Side-chain swaps in a minibinder against phosphinothricin acetyltransferase

Target, phosphinothricin acetyltransferase from Oscillospiraceae (possibly one domain of the protein): MIRIARMEDAPKFAEIYRPYVEKSAVSFETEAPDAAEFCRRIEEIQKDYPWIVLEKNGKILGYAYAHRYRERKAYDWAVESSIYLADEAKHQKIGDKLYRSLIGTLKEQGVLLVYAFITSPNPESENFHLKFGFQKESLQKKIAYKNGAFRDLAVMRYQIGPFPKVPQQLISFEILRKNPTFRLKENF

Starting binder, 68 residues: MRIFRLTENMFAVKLTSGDYLALEDEGNSWLIKQPSGRKITVRDREEAMRVLRELDREYAAAKRRRRR

Here is the predicted structure of the unmutated complex.
């Protein structure tokens, strides 16, 4: 079941995310955030963008969210996505379901572009994003230092739909979720 | 300030400033963790609440100084 994240999910998100920070360079964060910091991030993100969870039999298997790509308003129709899976959830098409729901919601909000920034090399994540429909737009060479080495960052881009001459005004997630007919999509 | 229960023994505390602190019941003591990484251990819940209220005032004052 895909649902909107709640504050009570924060400890499990912290647990899922920690290995990506501490046991690899997948995340460029150097210190794993705790549950309280996840609470702050969930609140901040959900003002504007979705933060969603895939749960099976009461167990959280993964989460995904989007956030502002850049501060200047001219960038408003592009977002950055993030997706993290529990280790036991890999190979269960959990990522595909989460991204379909996330992007379906972003489309309803009026978002046009989704960027994923992936530590390179990361063939598992890069291939997943390619198979989903992202395109590798560029590689930022040696852009970050972590775990004793400079790391490359693959810039992956997904175009949600055709570019109109005038984009629609974005609907914040906070407003969208208050609509009594709103439902998280499983396909878009 | 607002306090959110996350698990039986773990809480998130949203201060007036908007900053979040961790509050944990460790059985024989209570732990307050600040975003800076600084930790405060206190003997019971009542003392934890007094420290949190003091921190709430301190963070609010610090935020006002940054905006000036």
């Amino acid at each position: 079941m895909i649902r909107i994240a709640r504050m009570e999910d924060a400890p499990k998100f912290a647990e899922i995310y920690r290995p990506y920070v501490e046991k690899s360079a997948v995340s460029f964060e150097t210190e794993a955030p705790d549950a309280a910091e996840f609470c702050r991030r969930i609140e901040e993100i959900q003002k504007d963008y979705p933060w969603i969870v895939l749960e099976k039999n009461g167990k959280i298997l993964g989460y995904a969210y989007a956030h502002r790509y850049r501060e200047r308003k001219a960038y408003d129709w592009a977002v950055e996505s993030s997706i993290y899976l529990a280790d036991e959830a890999k190979h269960q098409k959990i990522g595909d379901k989460l991204y379909r729901s996330l992007i379906g919601t972003l489309k309803e909000q009026g978002v046009l572009l989704v960027y994923a920034f992936i530590t390179s090399p990361n063939p598992e994540s890069e291939n997943f994003h390619l198979k989903f429909g992202f395109q590798k737009e560029s590689l930022q060479k040696k852009i970050a230092y972590k775990n004793g080495a400079f790391r490359d960052l693959a810039v992956m881009r997904y175009q949600i739909g055709p570019f109109p001459k005038v984009p629609q005004q974005l609907i914040s997630f906070e407003i969208l979720r208050k609509n009594p007919t709103f439902r998280l999509k499983e396909n878009f | 300030m607002r306090i959110f229960r996350l698990t039986e023994n773990m809480f998130a505390v949203k201060l007036t400033s908007g900053d979040y602190l961790a509050l944990e019941d460790e059985g024989n003591s209570w732990l307050i963790k600040q975003p800076s990484g600084r930790k405060i251990t206190v003997r019971d819940r009542e003392e934890a609440m007094r420290v949190l209220r003091e921190l709430d005032r301190e963070y609010a004052a610090a935020k006002r100084r940054r905006r000036r």

The site was a mostly helical patch of the target, with Met7, Glu8 and Pro11 in one stretch, Ala35, Ala36, Cys39, Arg40 and Glu43 in another, and Asp34 in a loop. The binder faced it with side chains from its β-strands. Every structure described here, and every gain, loss or tie in affinity, was computed rather than measured. Each variant was made from the baseline, meaning the best design up to that point, and its swaps were discarded unless stated otherwise.

Variant 1. The swaps p.Met10Val/p.Tyr20Gln changed two binder residues. Met10, on strand 2, had rested on target Pro11. Tyr20, on strand 3, had lain against target Cys39, Arg40 and Glu43, hydrogen-bonding to the last. The change was predicted to be strongly affinity-reducing. No reliable bound arrangement emerged. Valine has less reach than methionine and glutamine lacks a broad ring, so either swap could have cost packing.

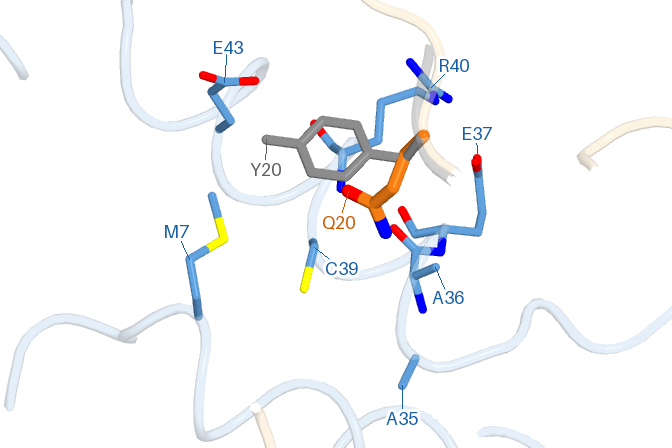
Close-up of p.Tyr20Gln laid onto the baseline pose, with the old side chain gray, the new one orange and target residues, including Cys39, Arg40 and Glu43, blue. Throughout, dashed lines are the polar contacts of just the one model drawn; the text follows the consensus of the predictions, so the two can differ.

Variant 2. In p.Arg5Ser/p.Ala12Pro, the strand 1 arginine had only grazed target Glu8, while the strand 2 alanine had sat against target Ala36 and Cys39. Relative to the baseline, the pair sharply lowered predicted affinity. The binder could not be placed with confidence. Proline lacks the backbone NH used in strand pairing and may have distorted the sheet, although it was not tested alone.

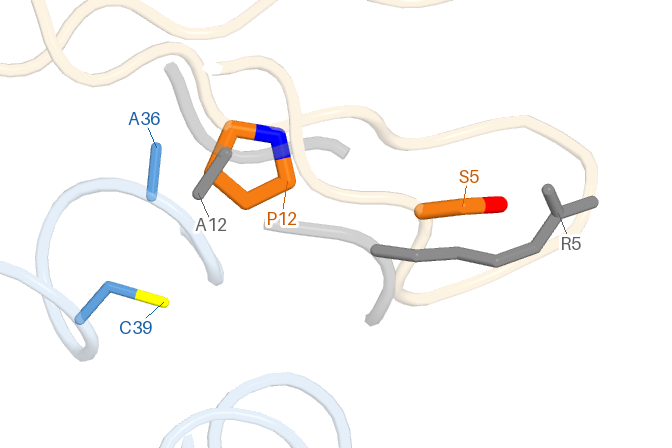
The swaps p.Arg5Ser/p.Ala12Pro, with target Ala36 and Cys39.

Variant 3. The swap p.Lys14Tyr replaced a strand 2 lysine that had both leaned on target Glu43 and formed a salt bridge with it. The computed result was a large regression from the baseline. The new contacts could not be established. Tyrosine is uncharged and stiffer than lysine, so loss of the charge pair was a likely cause.

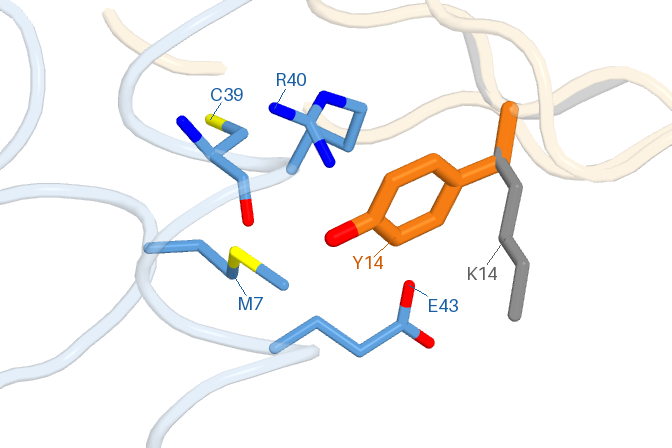
The swap p.Lys14Tyr laid onto the baseline pose, with target Cys39, Arg40 and Glu43.

Variant 4. With p.Tyr20Asp, a short acid replaced the ring that had covered target Cys39, Arg40 and Glu43. This variant was predicted to bind far less tightly than the baseline. Its position on the target was uncertain. Aspartate might seem a partner for Arg40, but it offers little packing surface and could have repelled Glu43, to which tyrosine had donated a hydrogen bond.

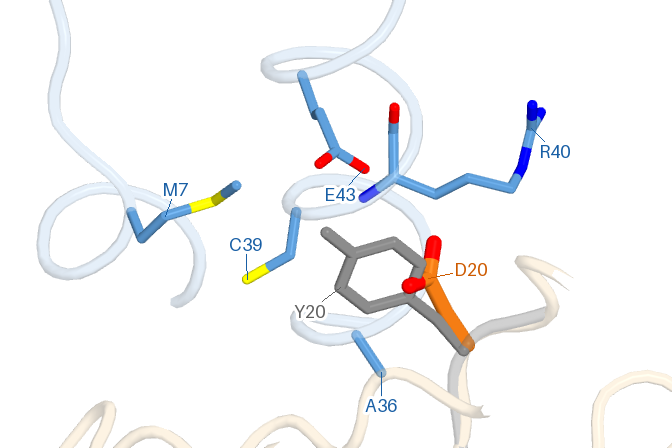
The swap p.Tyr20Asp laid onto the baseline pose, with target Cys39, Arg40 and Glu43.

Variant 5. The swap p.Lys14His again changed the binder's salt-bridge partner for target Glu43. The binder bearing it was expected to stick much worse than the baseline. No dependable complex was obtained. Histidine is shorter than lysine and mostly uncharged at neutral pH, so it probably could not sustain the bridge.

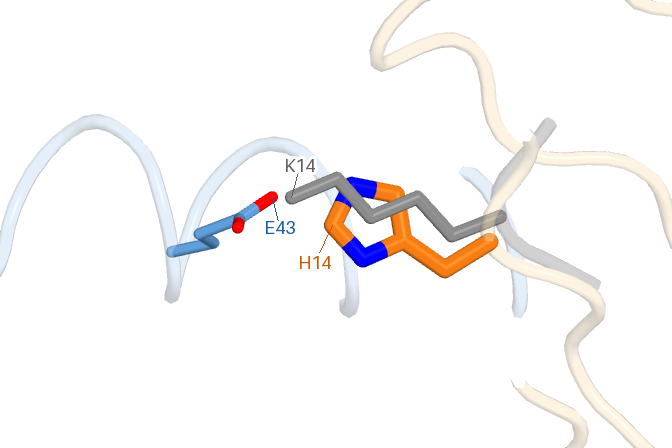
The swap p.Lys14His, with target Glu43.

Variant 6. In p.Leu6Trp, the original strand 1 leucine had nestled among target Pro11, Ala35 and Cys39. The swap was modelled as a strongly affinity-reducing change. The tryptophan's contacts remained unresolved. Although it kept the position hydrophobic, its rigid double ring may not have fitted the space between the two helical stretches.

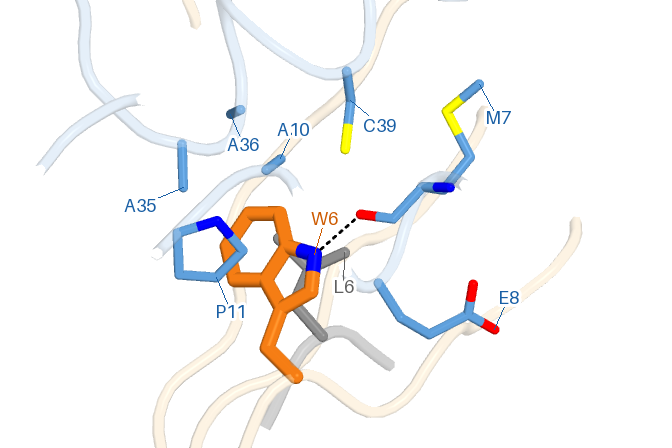
The swap p.Leu6Trp, with target residues including Pro11, Ala35 and Cys39.

Variant 7. The swaps p.Ala12Leu/p.Tyr20Phe enlarged the alanine facing target Ala36 and Cys39 and removed the hydroxyl from the tyrosine bonded to target Glu43. Together they took predicted affinity far below the baseline. No trustworthy pose resulted. Crowding at binder position 12 and the loss of a hydrogen-bond donor at position 20 were both plausible causes, and this variant could not separate them.

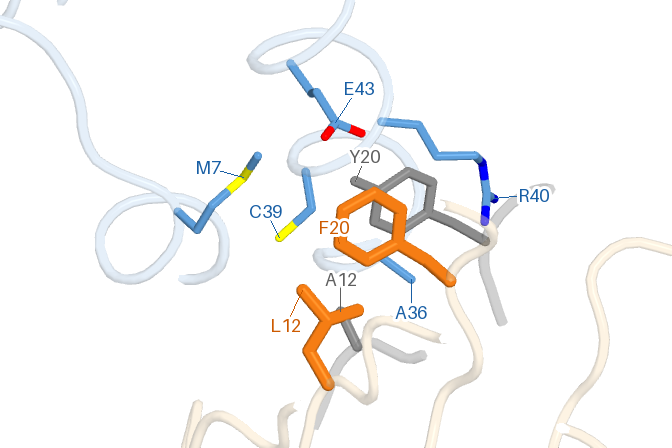
The swaps p.Ala12Leu/p.Tyr20Phe, with target Ala36, Cys39, Arg40 and Glu43.

Variant 8. The swap p.Ala22Leu lengthened a strand 3 residue that had only brushed target Asp34 and Ala36. The prediction was an improvement on the baseline. Leu22 packed against both residues, and target Ala36 also gained contact with binder Tyr20 while losing it with binder Ala12. Leucine probably filled space that alanine's methyl group could not reach, burying more surface. This variant became the baseline.

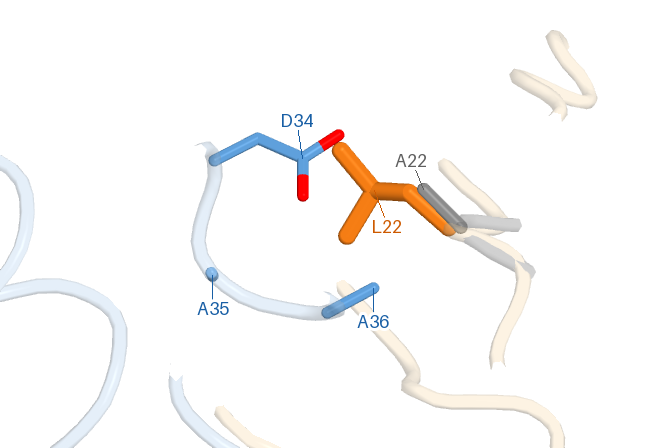
The swap p.Ala22Leu, with target Asp34, Ala35 and Ala36.

Variant 9. The swaps p.Tyr20Trp/p.Leu22Phe enlarged two neighbors on one face of strand 3. Tyr20 had spanned target Ala36, Cys39, Arg40 and Glu43, and Leu22 had covered target Asp34 and Ala36. The variant was computed to bind much less tightly than the baseline. It had no well-defined placement. A rigid ring may have fitted poorly at position 22, or the two larger side chains may have crowded each other.

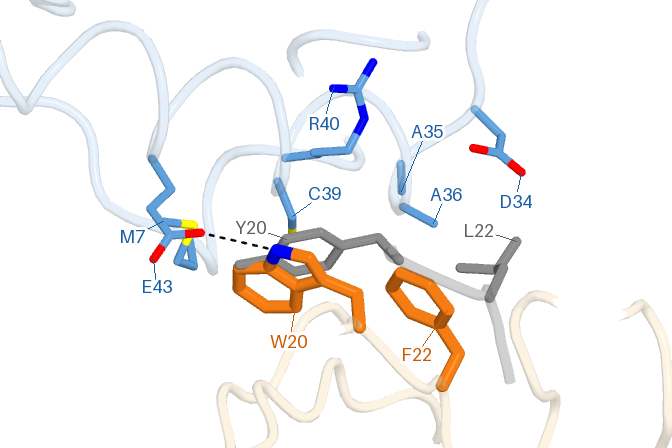
The swaps p.Tyr20Trp/p.Leu22Phe, with target residues including Asp34, Ala36, Cys39 and Glu43.

Variant 10. With p.Lys14Ser, a small polar residue replaced the lysine paired with target Glu43. This binder was predicted to hold the target far more weakly than the baseline did. Ser14 made only glancing contact with Glu43, the salt bridge was gone, and binder Met10 no longer rested on target Pro11. Polarity alone was apparently no substitute for a long, positively charged side chain.

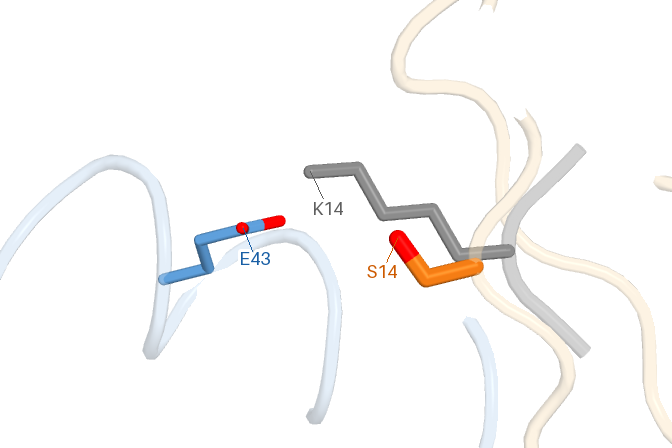
The swap p.Lys14Ser, with target Glu43.

Variant 11. The swap p.Leu22Tyr put an aromatic ring where leucine had met target Asp34 and Ala36. In the computed complex, this was a strongly affinity-reducing change. No contacts could be assigned with confidence. Together with variants 8 and 9, the result suggested that this spot suited a medium aliphatic side chain, and that further bulk did not help.

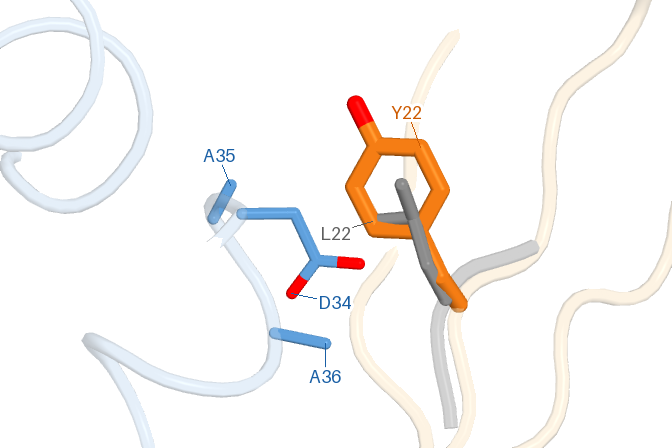
The swap p.Leu22Tyr, with target Asp34, Ala35 and Ala36.

Variant 12. The swap p.Leu6Met replaced a leucine that, in this baseline, touched target Met7, Pro11 and Cys39. It greatly lowered predicted affinity for the target. The binding geometry was left uncertain. Methionine is similar in size and also nonpolar, but it is unbranched and more flexible, so leucine's particular shape may have mattered.

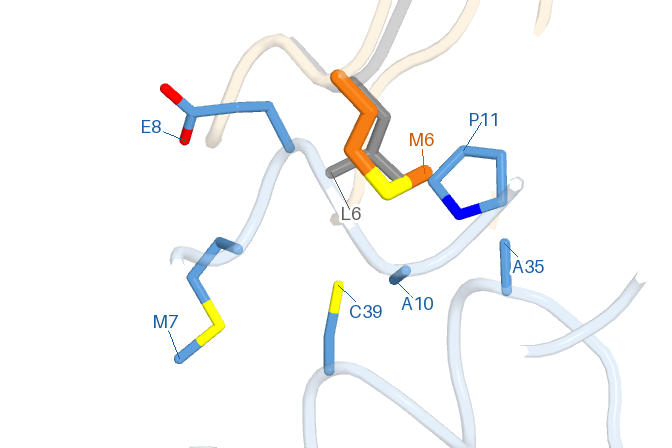
The swap p.Leu6Met, with target residues including Met7, Pro11 and Cys39.

Variant 13. The swaps p.Tyr20Val/p.Leu21Gln altered consecutive strand 3 residues. Tyr20 had reached from target Ala36 to Glu43, whereas Leu21 had scarcely met Ala36. The modelled outcome was a steep regression from the baseline. The binder found no convincing position. Valine could supply neither the ring nor its hydrogen bond, though losing a hydrophobic residue at position 21 might also have unsettled the binder's fold.

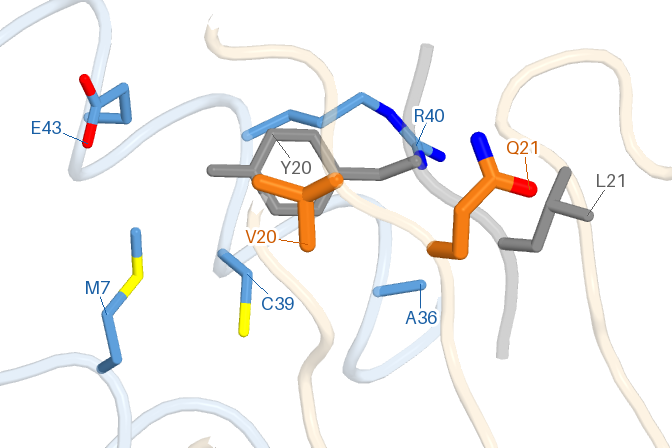
The swaps p.Tyr20Val/p.Leu21Gln, with target Ala36, Cys39, Arg40 and Glu43.

Variant 14. In p.Leu6Ile, the leucine lying against target Met7, Pro11 and Cys39 was exchanged for its isomer. The variant was expected to bind far less tightly than the baseline. There was no reliable interface to inspect. Isoleucine branches closer to the backbone, so this result, like those for tryptophan and methionine, pointed to a need for shape as well as hydrophobicity.

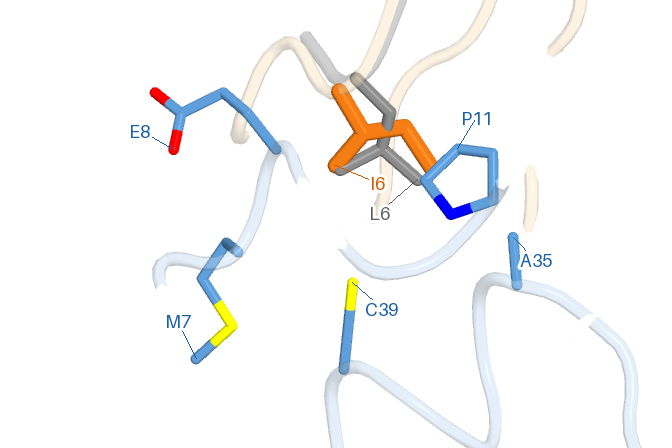
The swap p.Leu6Ile, with target residues including Met7, Pro11 and Cys39.

Variant 15. The swap p.Tyr20Thr kept a hydroxyl but removed the ring that had lain across target Ala36, Cys39, Arg40 and Glu43. The binder carrying it was predicted to stick much worse than the baseline. Its pose remained in doubt. Threonine suits β-strands, but it was probably too short to cover the helix or bring its hydroxyl to Glu43.

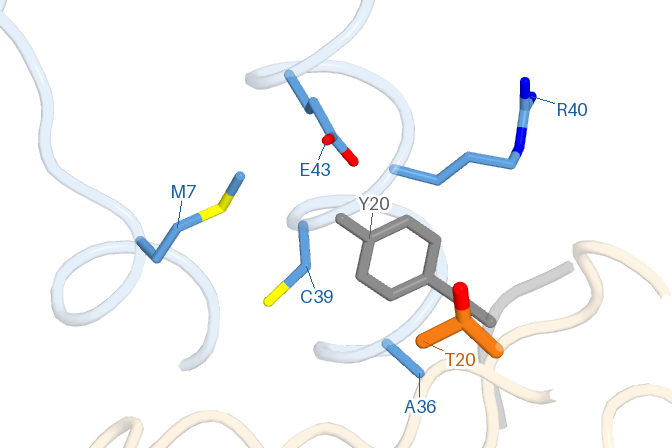
The swap p.Tyr20Thr, with target Ala36, Cys39, Arg40 and Glu43.

Variant 16. The swaps p.Lys14Phe/p.Leu21Tyr replaced the lysine bridged to target Glu43 and the leucine that had skimmed target Ala36. The combination was computed to be strongly affinity-reducing. No credible bound structure emerged. Loss of the positive charge would fit the other results at position 14, but a contribution from Tyr21 could not be excluded.

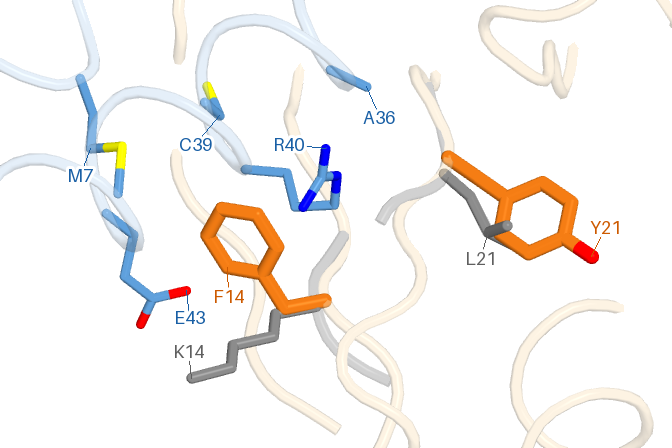
The swaps p.Lys14Phe/p.Leu21Tyr laid onto the baseline pose, with target residues including Ala36 and Glu43.

Variant 17. The swaps p.Phe4Ile/p.Leu31Ser changed residues on strands 1 and 4, neither of which had been in steady contact with the target. The pair raised predicted affinity above the baseline. Ile4 lightly brushed target Met7, and Ser31 still made no consistent contact. These contacts did not explain the gain. An effect on the binder's own sheet was possible, but neither swap could be credited alone. Both were carried into the new baseline.

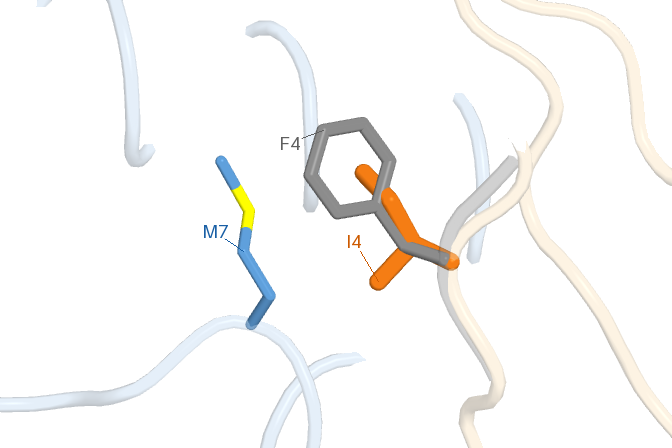
The swap p.Phe4Ile, with target Met7.

Variant 18. The single swap p.Tyr20Trp enlarged the ring that sat on target Ala36, Cys39 and Arg40 and hydrogen-bonded to Glu43. The variant was predicted to bind about as tightly as the baseline. Trp20 kept those interactions and added packing against target Met7 and Glu43, and binder Lys14 also packed against Glu43. Tryptophan was probably tolerated because, like tyrosine, it combines an aromatic face with a hydrogen-bond donor. This cast suspicion on Phe22, or the pairing of the two rings, in variant 9, although the baselines differed. The extra contacts brought no clear advantage, and Tyr20 stayed.

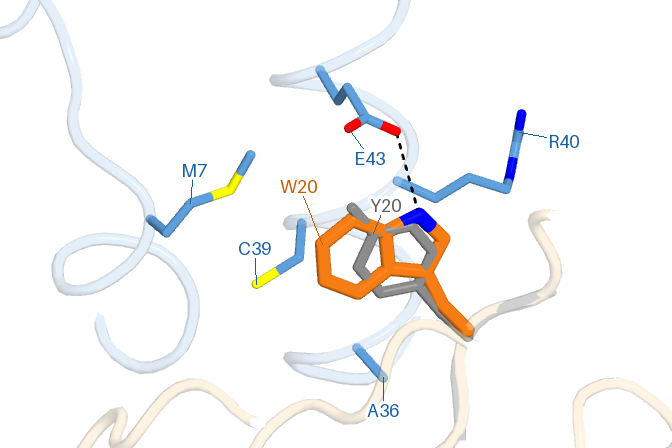
The swap p.Tyr20Trp, with target Met7, Ala36, Cys39, Arg40 and Glu43.

The best design overall was variant 17, which differed from the start by p.Phe4Ile/p.Ala22Leu/p.Leu31Ser. It was predicted to bind better than the starting design, and its interface was modelled with confidence.

Final binder: MRIIRLTENMFAVKLTSGDYLLLEDEGNSWSIKQPSGRKITVRDREEAMRVLRELDREYAAAKRRRRR

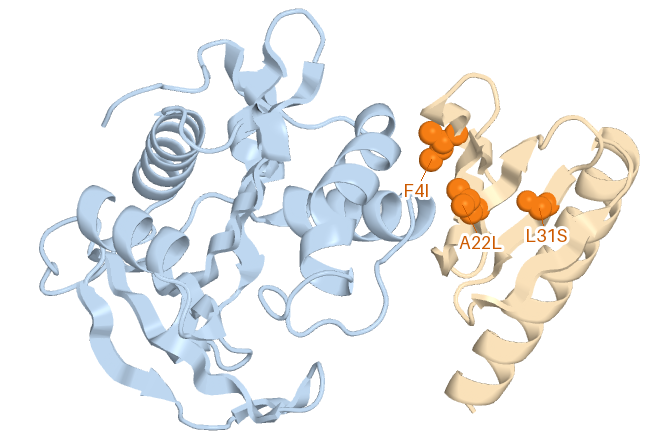
The whole final complex, with the target pale blue, the binder pale orange and the side chains that differ from the start shown as orange spheres.

For this target, the predictions favored a closely fitted nonpolar center with polar links at its edges. Binder Leu6, Thr7 and Met10 gathered around target Pro11, while binder Leu6, Ala12 and Tyr20 covered target Cys39. Position 6 did best with leucine, and position 22 with a medium aliphatic side chain, also leucine, against target Asp34 and Ala36. Target Glu43 was best served by lysine at binder position 14 and an aromatic hydrogen-bond donor, tyrosine or tryptophan, at position 20. Binder Lys33 formed a further salt bridge with target Asp34 in the final model. Neither it nor Thr7 was varied, and Met10 and Ala12 were changed only alongside other residues, so their requirements remained less certain. Ile4 and Ser31 were favored as a pair, for reasons that stayed unclear.

The predictions argued against removing the charge at position 14, putting small or nonaromatic residues at position 20, placing rings at position 22, and making even conservative swaps at position 6.